How does a small protein hold on to a surface that is oily in one place and charged in the next? The site considered here, on ribonuclease H, mixed aromatic rings with lysines and polar loops. A binder had to cover the rings while finding partners for the polar groups it took away from water.

The target sequence: MKKVSIYTDGACSGNPGDGGWGAILIYGNHEKEVSGFEKDTTNNRMELVAAINALKMLKEPCEVDLYSDSAYLVNGFLQNWVEKWKKNGWKTSNKEEVKNMELWQELDRLSNIHKIRWIKVKGHSDNEYNNRCDKLATDEIKKNSKK

The starting design, a 94-residue minibinder: NKELEKLEKKRELLVINLDENFEMLEYFKETYNDLKKKIRKSKNSKDYKKAIEKFKEFIEKAKDDLKDLFRKIGKLFKNLAELEELMEKVKKKQ

The two are predicted to dock like this:
């Protein structure tokens, strides 16, 4: 399997508000940037969207190191929350649908295609790729929000 | 009134944002309770040391995430309070 490094970040003006997401995929010496915009969203939702869109760029099953500063995203897998949701029908303790259920289900599907290691990075760190993803996300907001 | 409709939509999104963070808190609490139960059930067995190590590992990894989570919840409550105050002002104009 090809080994790919992926960095992702989500951003939201006002949170909630206009959102952006950015990702950088790295294979050998090749880099690819991808980004997008979503109106009326949350930062947590944008973190999930960033990871989903980055993983969908992969044309075949890969071994993926996925770096994110989002505790929301990474703990869904590192703390096995997604596995618990699959067993309980995607319900909270109050018997309500887990927020962002459709995005979590898509991430689960992608994690069965690719071999993903979820790696938590510190926000506001020295990490060049994480900072570039943040800029991609915030630039999408600037580009697509009312001047 | 279009102004009030925009503010009500923002309130709905703020509540969703809070729910996302409270769900995260709930699952940290569930993990904590599960690990406590494993420690209790493994008393007097070879699994006891393993259960304690898993509990310590969880606490160390979760502490910074929980600190950030509570900060986010506090900020969202502040934003919600400010939004409710603004919405009351708009209602008085009507």
């Amino acid at each position: 399997m090809k080994k790919v490094s992926i960095y992702t970040d989500g951003a939201c003006s006002g949170n909630p508000g206009d959102g952006g997401w950015g990702a950088i995929l790295i294979y050998g010496n090749h880099e690819k940037e991808v980004s997008g915009f979503e109106k009326d969203t949350t930062n947590n939702r944008m973190e999930l969207v960033a990871a989903i869109n980055a993983l969908k760029m992969l044309k075949e099953p890969c071994e993926v190191d996925l770096y994110s500063d989002s505790a929301y995203l990474v703990n869904g897998f590192l703390q096995n929350w997604v596995e618990k949701w699959k067993k309980n029908g995607w319900k909270t303790s109050n018997k309500e649908e887990v927020k962002n259920m459709e995005l979590w289900q898509e991430l689960d599907r992608l994690s069965n295609i690719h071999k993903i290691r979820w790696i938590k990075v510190k926000g506001h760190s020295d990490n060049e790729y994480n900072n570039r993803c943040d800029k991609l996300a915030t630039d999408e907001i600037k580009k697509n929000s009312k001047k | 009134n279009k102004e009030l409709e925009k503010l009500e939509k923002k309130r709905e999104l703020l509540v969703i944002n809070l729910d996302e963070n409270f769900e995260m808190l709930e699952y940290f609490k569930e993990t904590y309770n599960d690990l406590k139960k494993k420690i209790r059930k493994s008393k007097n067995s070879k699994d006891y040391k393993k259960a304690i190590e898993k509990f310590k590992e969880f606490i160390e990894k979760a502490k910074d995430d929980l600190k950030d989570l509570f900060r986010k919840i506090g900020k969202l409550f502040k934003n919600l309070a400010e939004l409710e105050e603004l919405m009351e002002k708009v209602k008085k104009k009507q």

All structures and effects on binding came from computer modelling, and none was measured.

The binder's first helix made most of the contacts, running from the target's Pro16 and Asp40, past Thr42 and Lys99, to Trp81 and Trp85. The second helix reached the target's Asn75, Gln79 and Lys120. Each candidate carried one mutation and was compared with the current lead, initially the starting design.

## Candidate 1: Asp65→Asn

Asp65→Asn, in the binder's second helix, was predicted to weaken binding severely. The aspartate had rested against the target's Ala71, hydrogen-bonded to Asn75 and formed a salt bridge with Lys120. With asparagine, the model could not place the binder reliably. Because the amide has nearly the same shape but no charge, the carboxylate itself probably mattered.

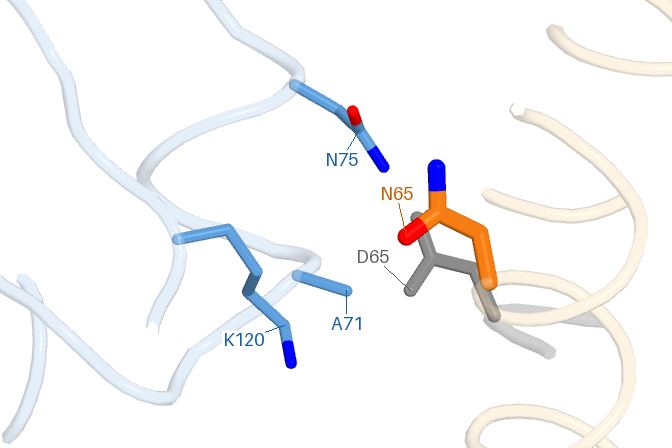
Asp65→Asn beside the target's Ala71, Asn75 and Lys120, with the old side chain gray, the new one orange and target residues blue. These views use one predicted model apiece and draw its polar contacts as dashes; a bond that most other predictions lack is treated as absent in the text.

## Candidate 2: Met24→Glu

The predicted effect of Met24→Glu, in the first helix, was negative. Methionine had nestled against the target's Ala71, Tyr72 and Trp81. Glutamate kept both aromatic contacts and hydrogen-bonded to the Tyr72 backbone, but lost Ala71.

Elsewhere, the binder's Thr31 gained a hydrogen bond to Trp81, while Glu26 lost its bond to the target's Ser93 backbone and Asp65 lost its salt bridge. The new bonds may not have repaid the cost of putting a charge in a nonpolar patch.

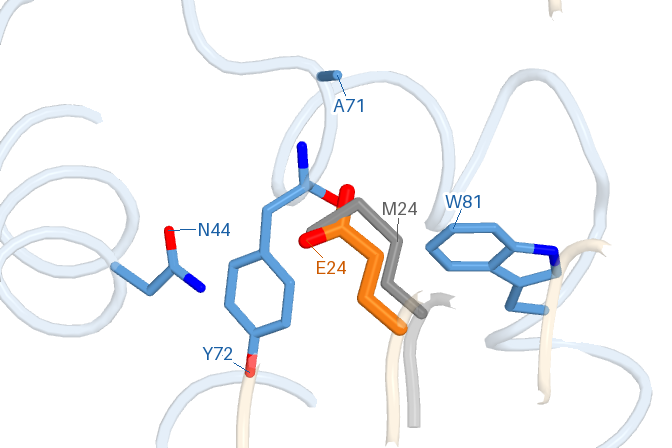
Met24→Glu with the target's Asn44, Ala71, Tyr72 and Trp81.

## Candidate 3: Phe58→Leu

In the second helix, Phe58→Leu was predicted to be very harmful. Phenylalanine had lain against the target's Gln79, and the leucine variant had no dependable bound arrangement. One contact hardly explains so large an effect. Perhaps the broad ring also supported the binder's own helices.

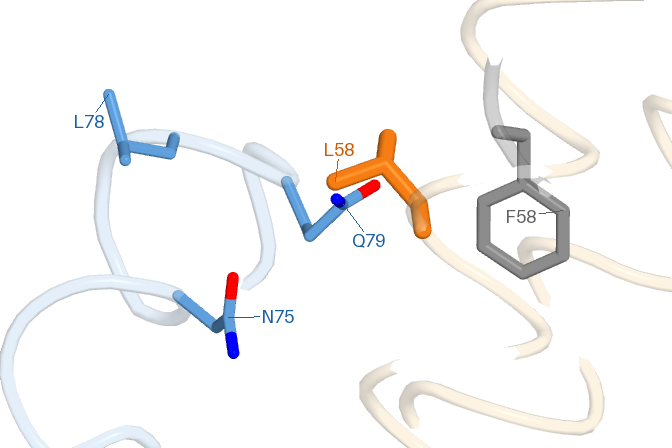
Phe58→Leu, overlaid on the earlier design's pose, near the target's Asn75, Leu78 and Gln79.

## Candidate 4: Lys72→Arg

Lys72→Arg, also in the binder's second helix, was predicted to strengthen binding. Lysine had made no consistent contact with the target, whereas arginine hydrogen-bonded to the target's Asn44. The binder's Thr31 also picked up a bond to Trp81.

Both side chains are positive, so the gain probably came from arginine's longer reach and its flat group of hydrogen-bond donors. This candidate became the current lead.

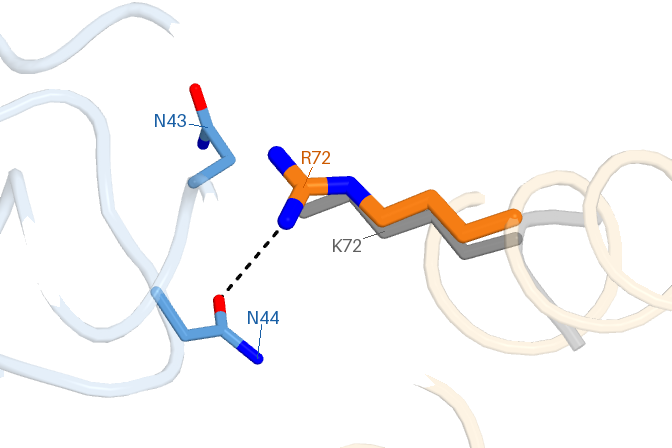
Lys72→Arg beside the target's Asn43 and Asn44.

## Candidate 5: Glu20→Ala

For Glu20→Ala, in the first helix, the predicted effect was strongly negative. Glutamate had hydrogen-bonded to the target's Thr42 and Asn100 while lying against Thr42 and Lys99. A methyl group can neither reach that far nor accept hydrogen bonds, which may be why no convincing complex emerged.

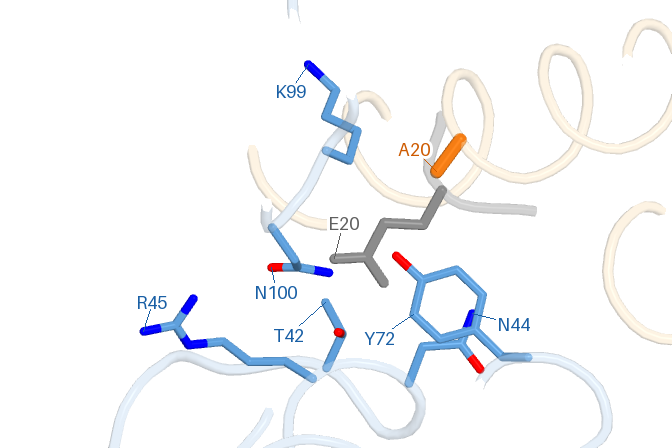
Glu20→Ala, overlaid on the earlier design's pose, among the target's Thr42, Lys99 and Asn100.

## Candidate 6: Leu13→Glu

Leu13→Glu, earlier in the same helix, was predicted to weaken binding greatly. Leucine had covered the target's Pro16 and touched Asp40, and with glutamate the binder's placement became uncertain. The mutation removed a nonpolar partner for the proline ring and put an acid near another acid. Either could have contributed.

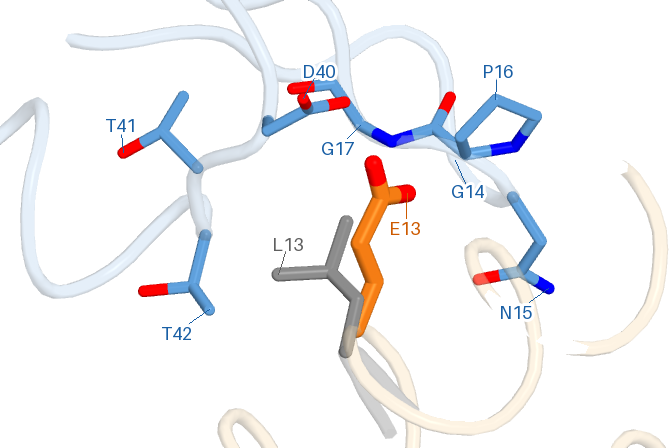
Leu13→Glu, overlaid on the earlier design's pose, near the target's Pro16 and Asp40.

## Candidate 7: Glu20→Gln

Glu20→Gln was predicted to be harmful. Glutamine preserved the contacts with the target's Thr42 and Lys99, including the hydrogen bond to Thr42, but lost the bond to Asn100. A bond between the binder's Asn21 and the target's Asn44 also disappeared.

The penalty was milder than with alanine. That suggested that length and polarity did part of the job, while the full set of bonds needed the carboxylate.

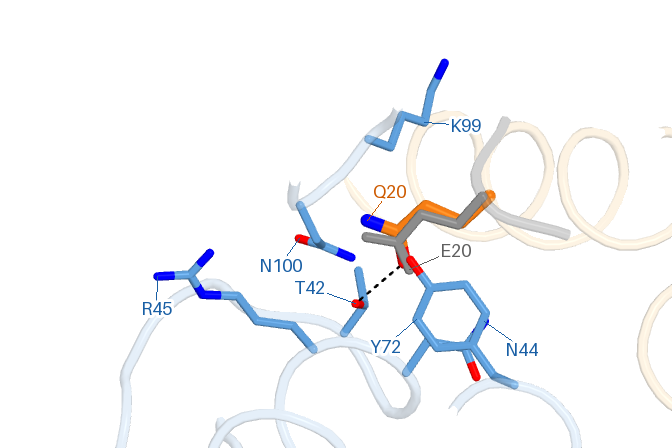
Glu20→Gln among the target's Thr42, Asn44, Lys99 and Asn100.

## Candidate 8: Arg72→His

The model predicted that Arg72→His would weaken binding. Arginine's hydrogen bond to the target's Asn44 vanished, histidine found no lasting partner, and the binder's Asn21 let go of Asn44 too. Histidine is probably too short here. Like lysine, it can donate hydrogen bonds, but only arginine made the connection.

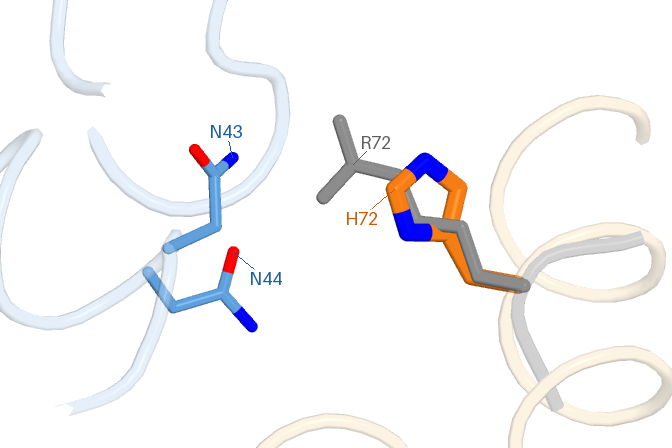
Arg72→His beside the target's Asn43 and Asn44.

## Candidate 9: Glu20→Phe

Glu20→Phe had a large negative predicted effect. A bulky ring replaced the carboxylate that had linked the target's Thr42 and Asn100, and the model settled on no trustworthy complex. With small and large nonpolar residues both faring worse than glutamine, this position appeared to need hydrogen bonding more than bulk.

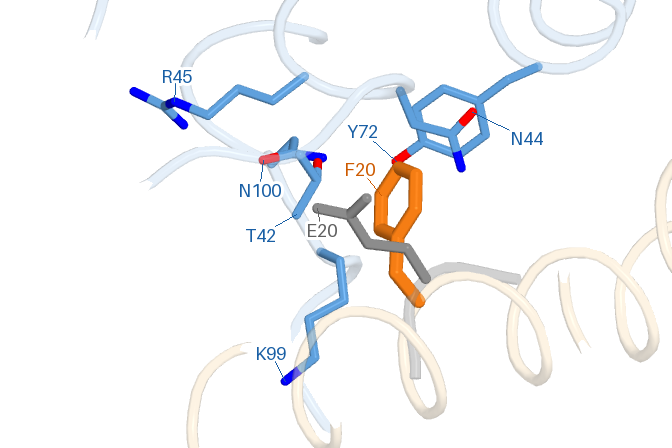
Glu20→Phe, overlaid on the earlier design's pose, among the target's Thr42, Tyr72, Lys99 and Asn100.

## Candidate 10: Tyr27→Leu

Tyr27→Leu, in the first helix, was predicted to be harmless, though it brought no clear gain. Leucine lay against the target's Trp81 and Trp85, as tyrosine had. The binder's Glu23 gained contact with Val98, while Phe28 lost touch with Asn75 and Asp34 lost its salt bridge to Lys84.

The two tryptophans apparently did not require an aromatic partner. The current lead kept its tyrosine.

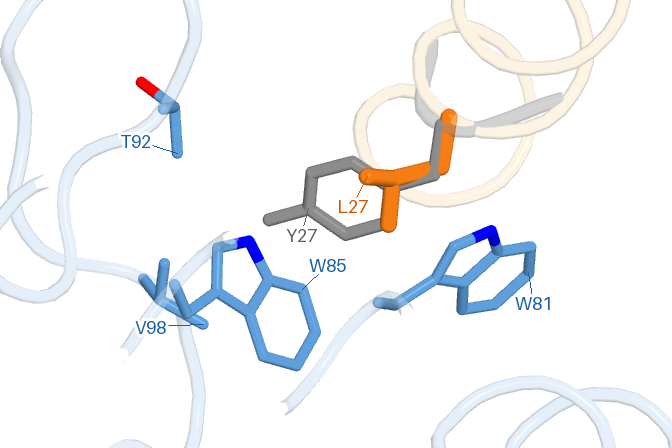
Tyr27→Leu with the target's Trp81, Trp85, Thr92 and Val98.

## Candidate 11: Asp34→Tyr

Farther along that helix, Asp34→Tyr was predicted to be highly harmful. Aspartate had paired with the target's Lys84, and the tyrosine variant could not be positioned with confidence. Lost charge pairing is an incomplete explanation, since the previous candidate shed the same salt bridge at no apparent net cost. The ring's bulk may have added to the trouble.

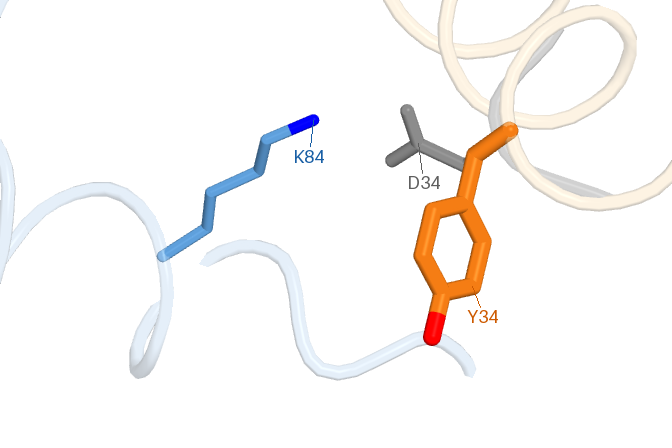
Asp34→Tyr, overlaid on the earlier design's pose, beside the target's Lys84.

## Candidate 12: Glu23→Lys

The predicted effect of Glu23→Lys, in the first helix, was sharply negative. Glutamate had touched the target's Thr92 and Lys99 and hydrogen-bonded to the Lys99 backbone. With lysine, no reliable binding geometry remained. Its amine cannot accept a bond from a backbone NH, and its charge may have repelled the target's own lysine.

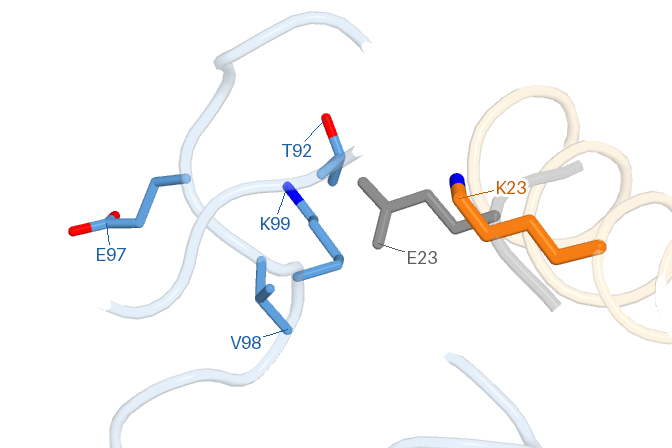
Glu23→Lys near the target's Thr92, Glu97, Val98 and Lys99.

## Candidate 13: Glu23→Trp

Glu23→Trp was likewise predicted to weaken binding substantially. Tryptophan kept the contact with the target's Thr92 and reached Asn94, but gave up Lys99 and its backbone bond. The binder's Asp19 also stopped packing against Lys99, and Asn21 lost its bond to Asn44.

Since a neutral replacement also fared badly, repulsion could not be the whole story at this position. The likely common cause was the missing hydrogen-bond acceptor.

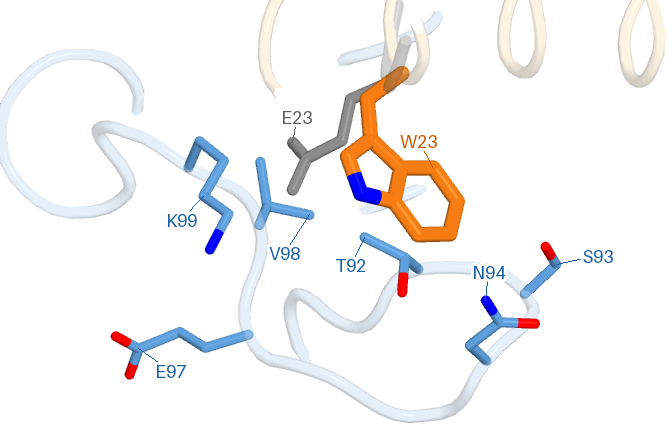
Glu23→Trp near the target's Thr92, Asn94, Val98 and Lys99.

## Candidate 14: Tyr27→Met

Tyr27→Met was predicted to be helpful. Methionine retained tyrosine's contacts with the target's Trp81 and Trp85 and added one with Lys84. The binder's Glu23 also gained contact with Val98, although that had happened with leucine without a net benefit.

A flexible, unbranched chain may have fitted between the rings and the lysine's hydrocarbon stem better than tyrosine or leucine did. This candidate became the current lead, with Arg72 retained.

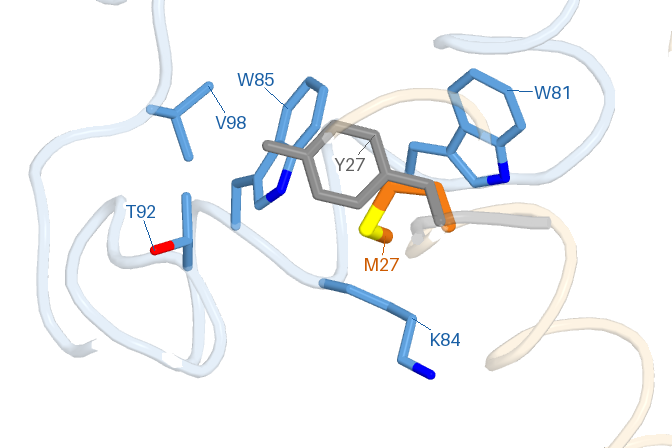
Tyr27→Met with the target's Trp81, Lys84 and Trp85.

## Candidate 15: Met24→Glu

Applied to the current lead, Met24→Glu was again predicted to weaken binding. Glutamate still touched the target's Tyr72 and Trp81 and lost Ala71, this time without a backbone bond in return. The binder also lost Asp19's salt bridge to Lys99, Asn21's bond to Asn44 and Met27's contact with Lys84.

These distant losses differed from those of the earlier attempt, so the shared problem was probably local: a charge where the target offered nonpolar surface.

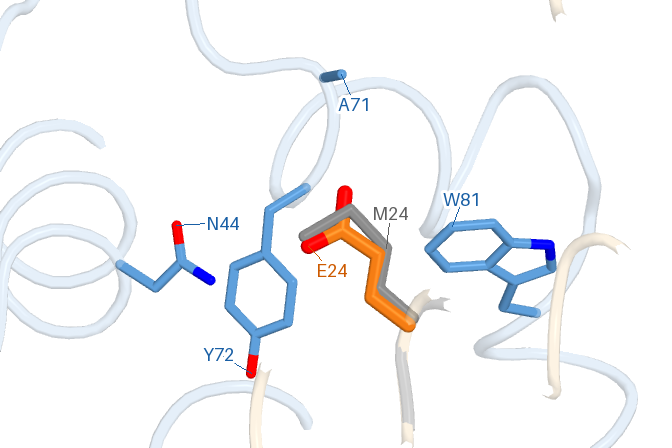
Met24→Glu with the target's Asn44, Ala71, Tyr72 and Trp81.

## What the predictions favored

The best design overall carried Tyr27→Met/Lys72→Arg. It was predicted to bind much more strongly than the starting design, with a confidently modelled interface.

Its sequence: NKELEKLEKKRELLVINLDENFEMLEMFKETYNDLKKKIRKSKNSKDYKKAIEKFKEFIEKAKDDLKDLFRRIGKLFKNLAELEELMEKVKKKQ

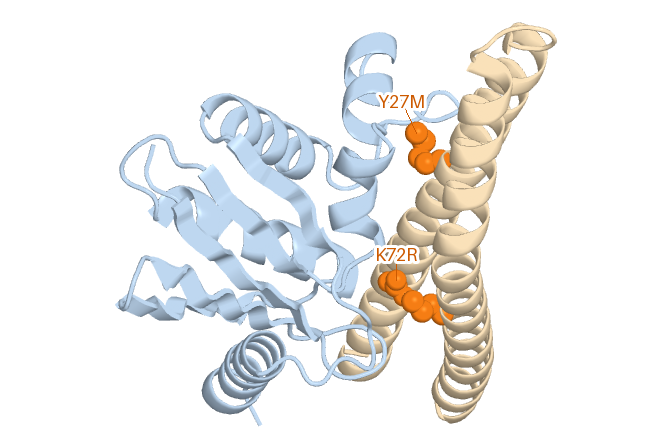
The final complex, with the target pale blue, the binder pale orange and the side chains of Tyr27→Met/Lys72→Arg as orange spheres.

The predictions favored nonpolar binder residues over the target's rings: Leu13 on Pro16, Met24 against Tyr72 and Trp81, and a flexible Met27 along Trp81, Lys84 and Trp85. They also preferred the binder's Phe58 to leucine beside Gln79.

Around those patches, they favored binder carboxylates with specific target partners: Glu20 for Thr42 and Asn100, Glu23 for the Lys99 backbone, Asp34 for Lys84, and Asp65 for Asn75 and Lys120. The target's Asn44 was best served by a long hydrogen-bond donor, the binder's Arg72.

The changes to avoid, by these predictions, were acids at binder positions 13 and 24, a shorter side chain at 72, and replacement of those four carboxylates. At positions 20 and 65, even the look-alike amides fell short.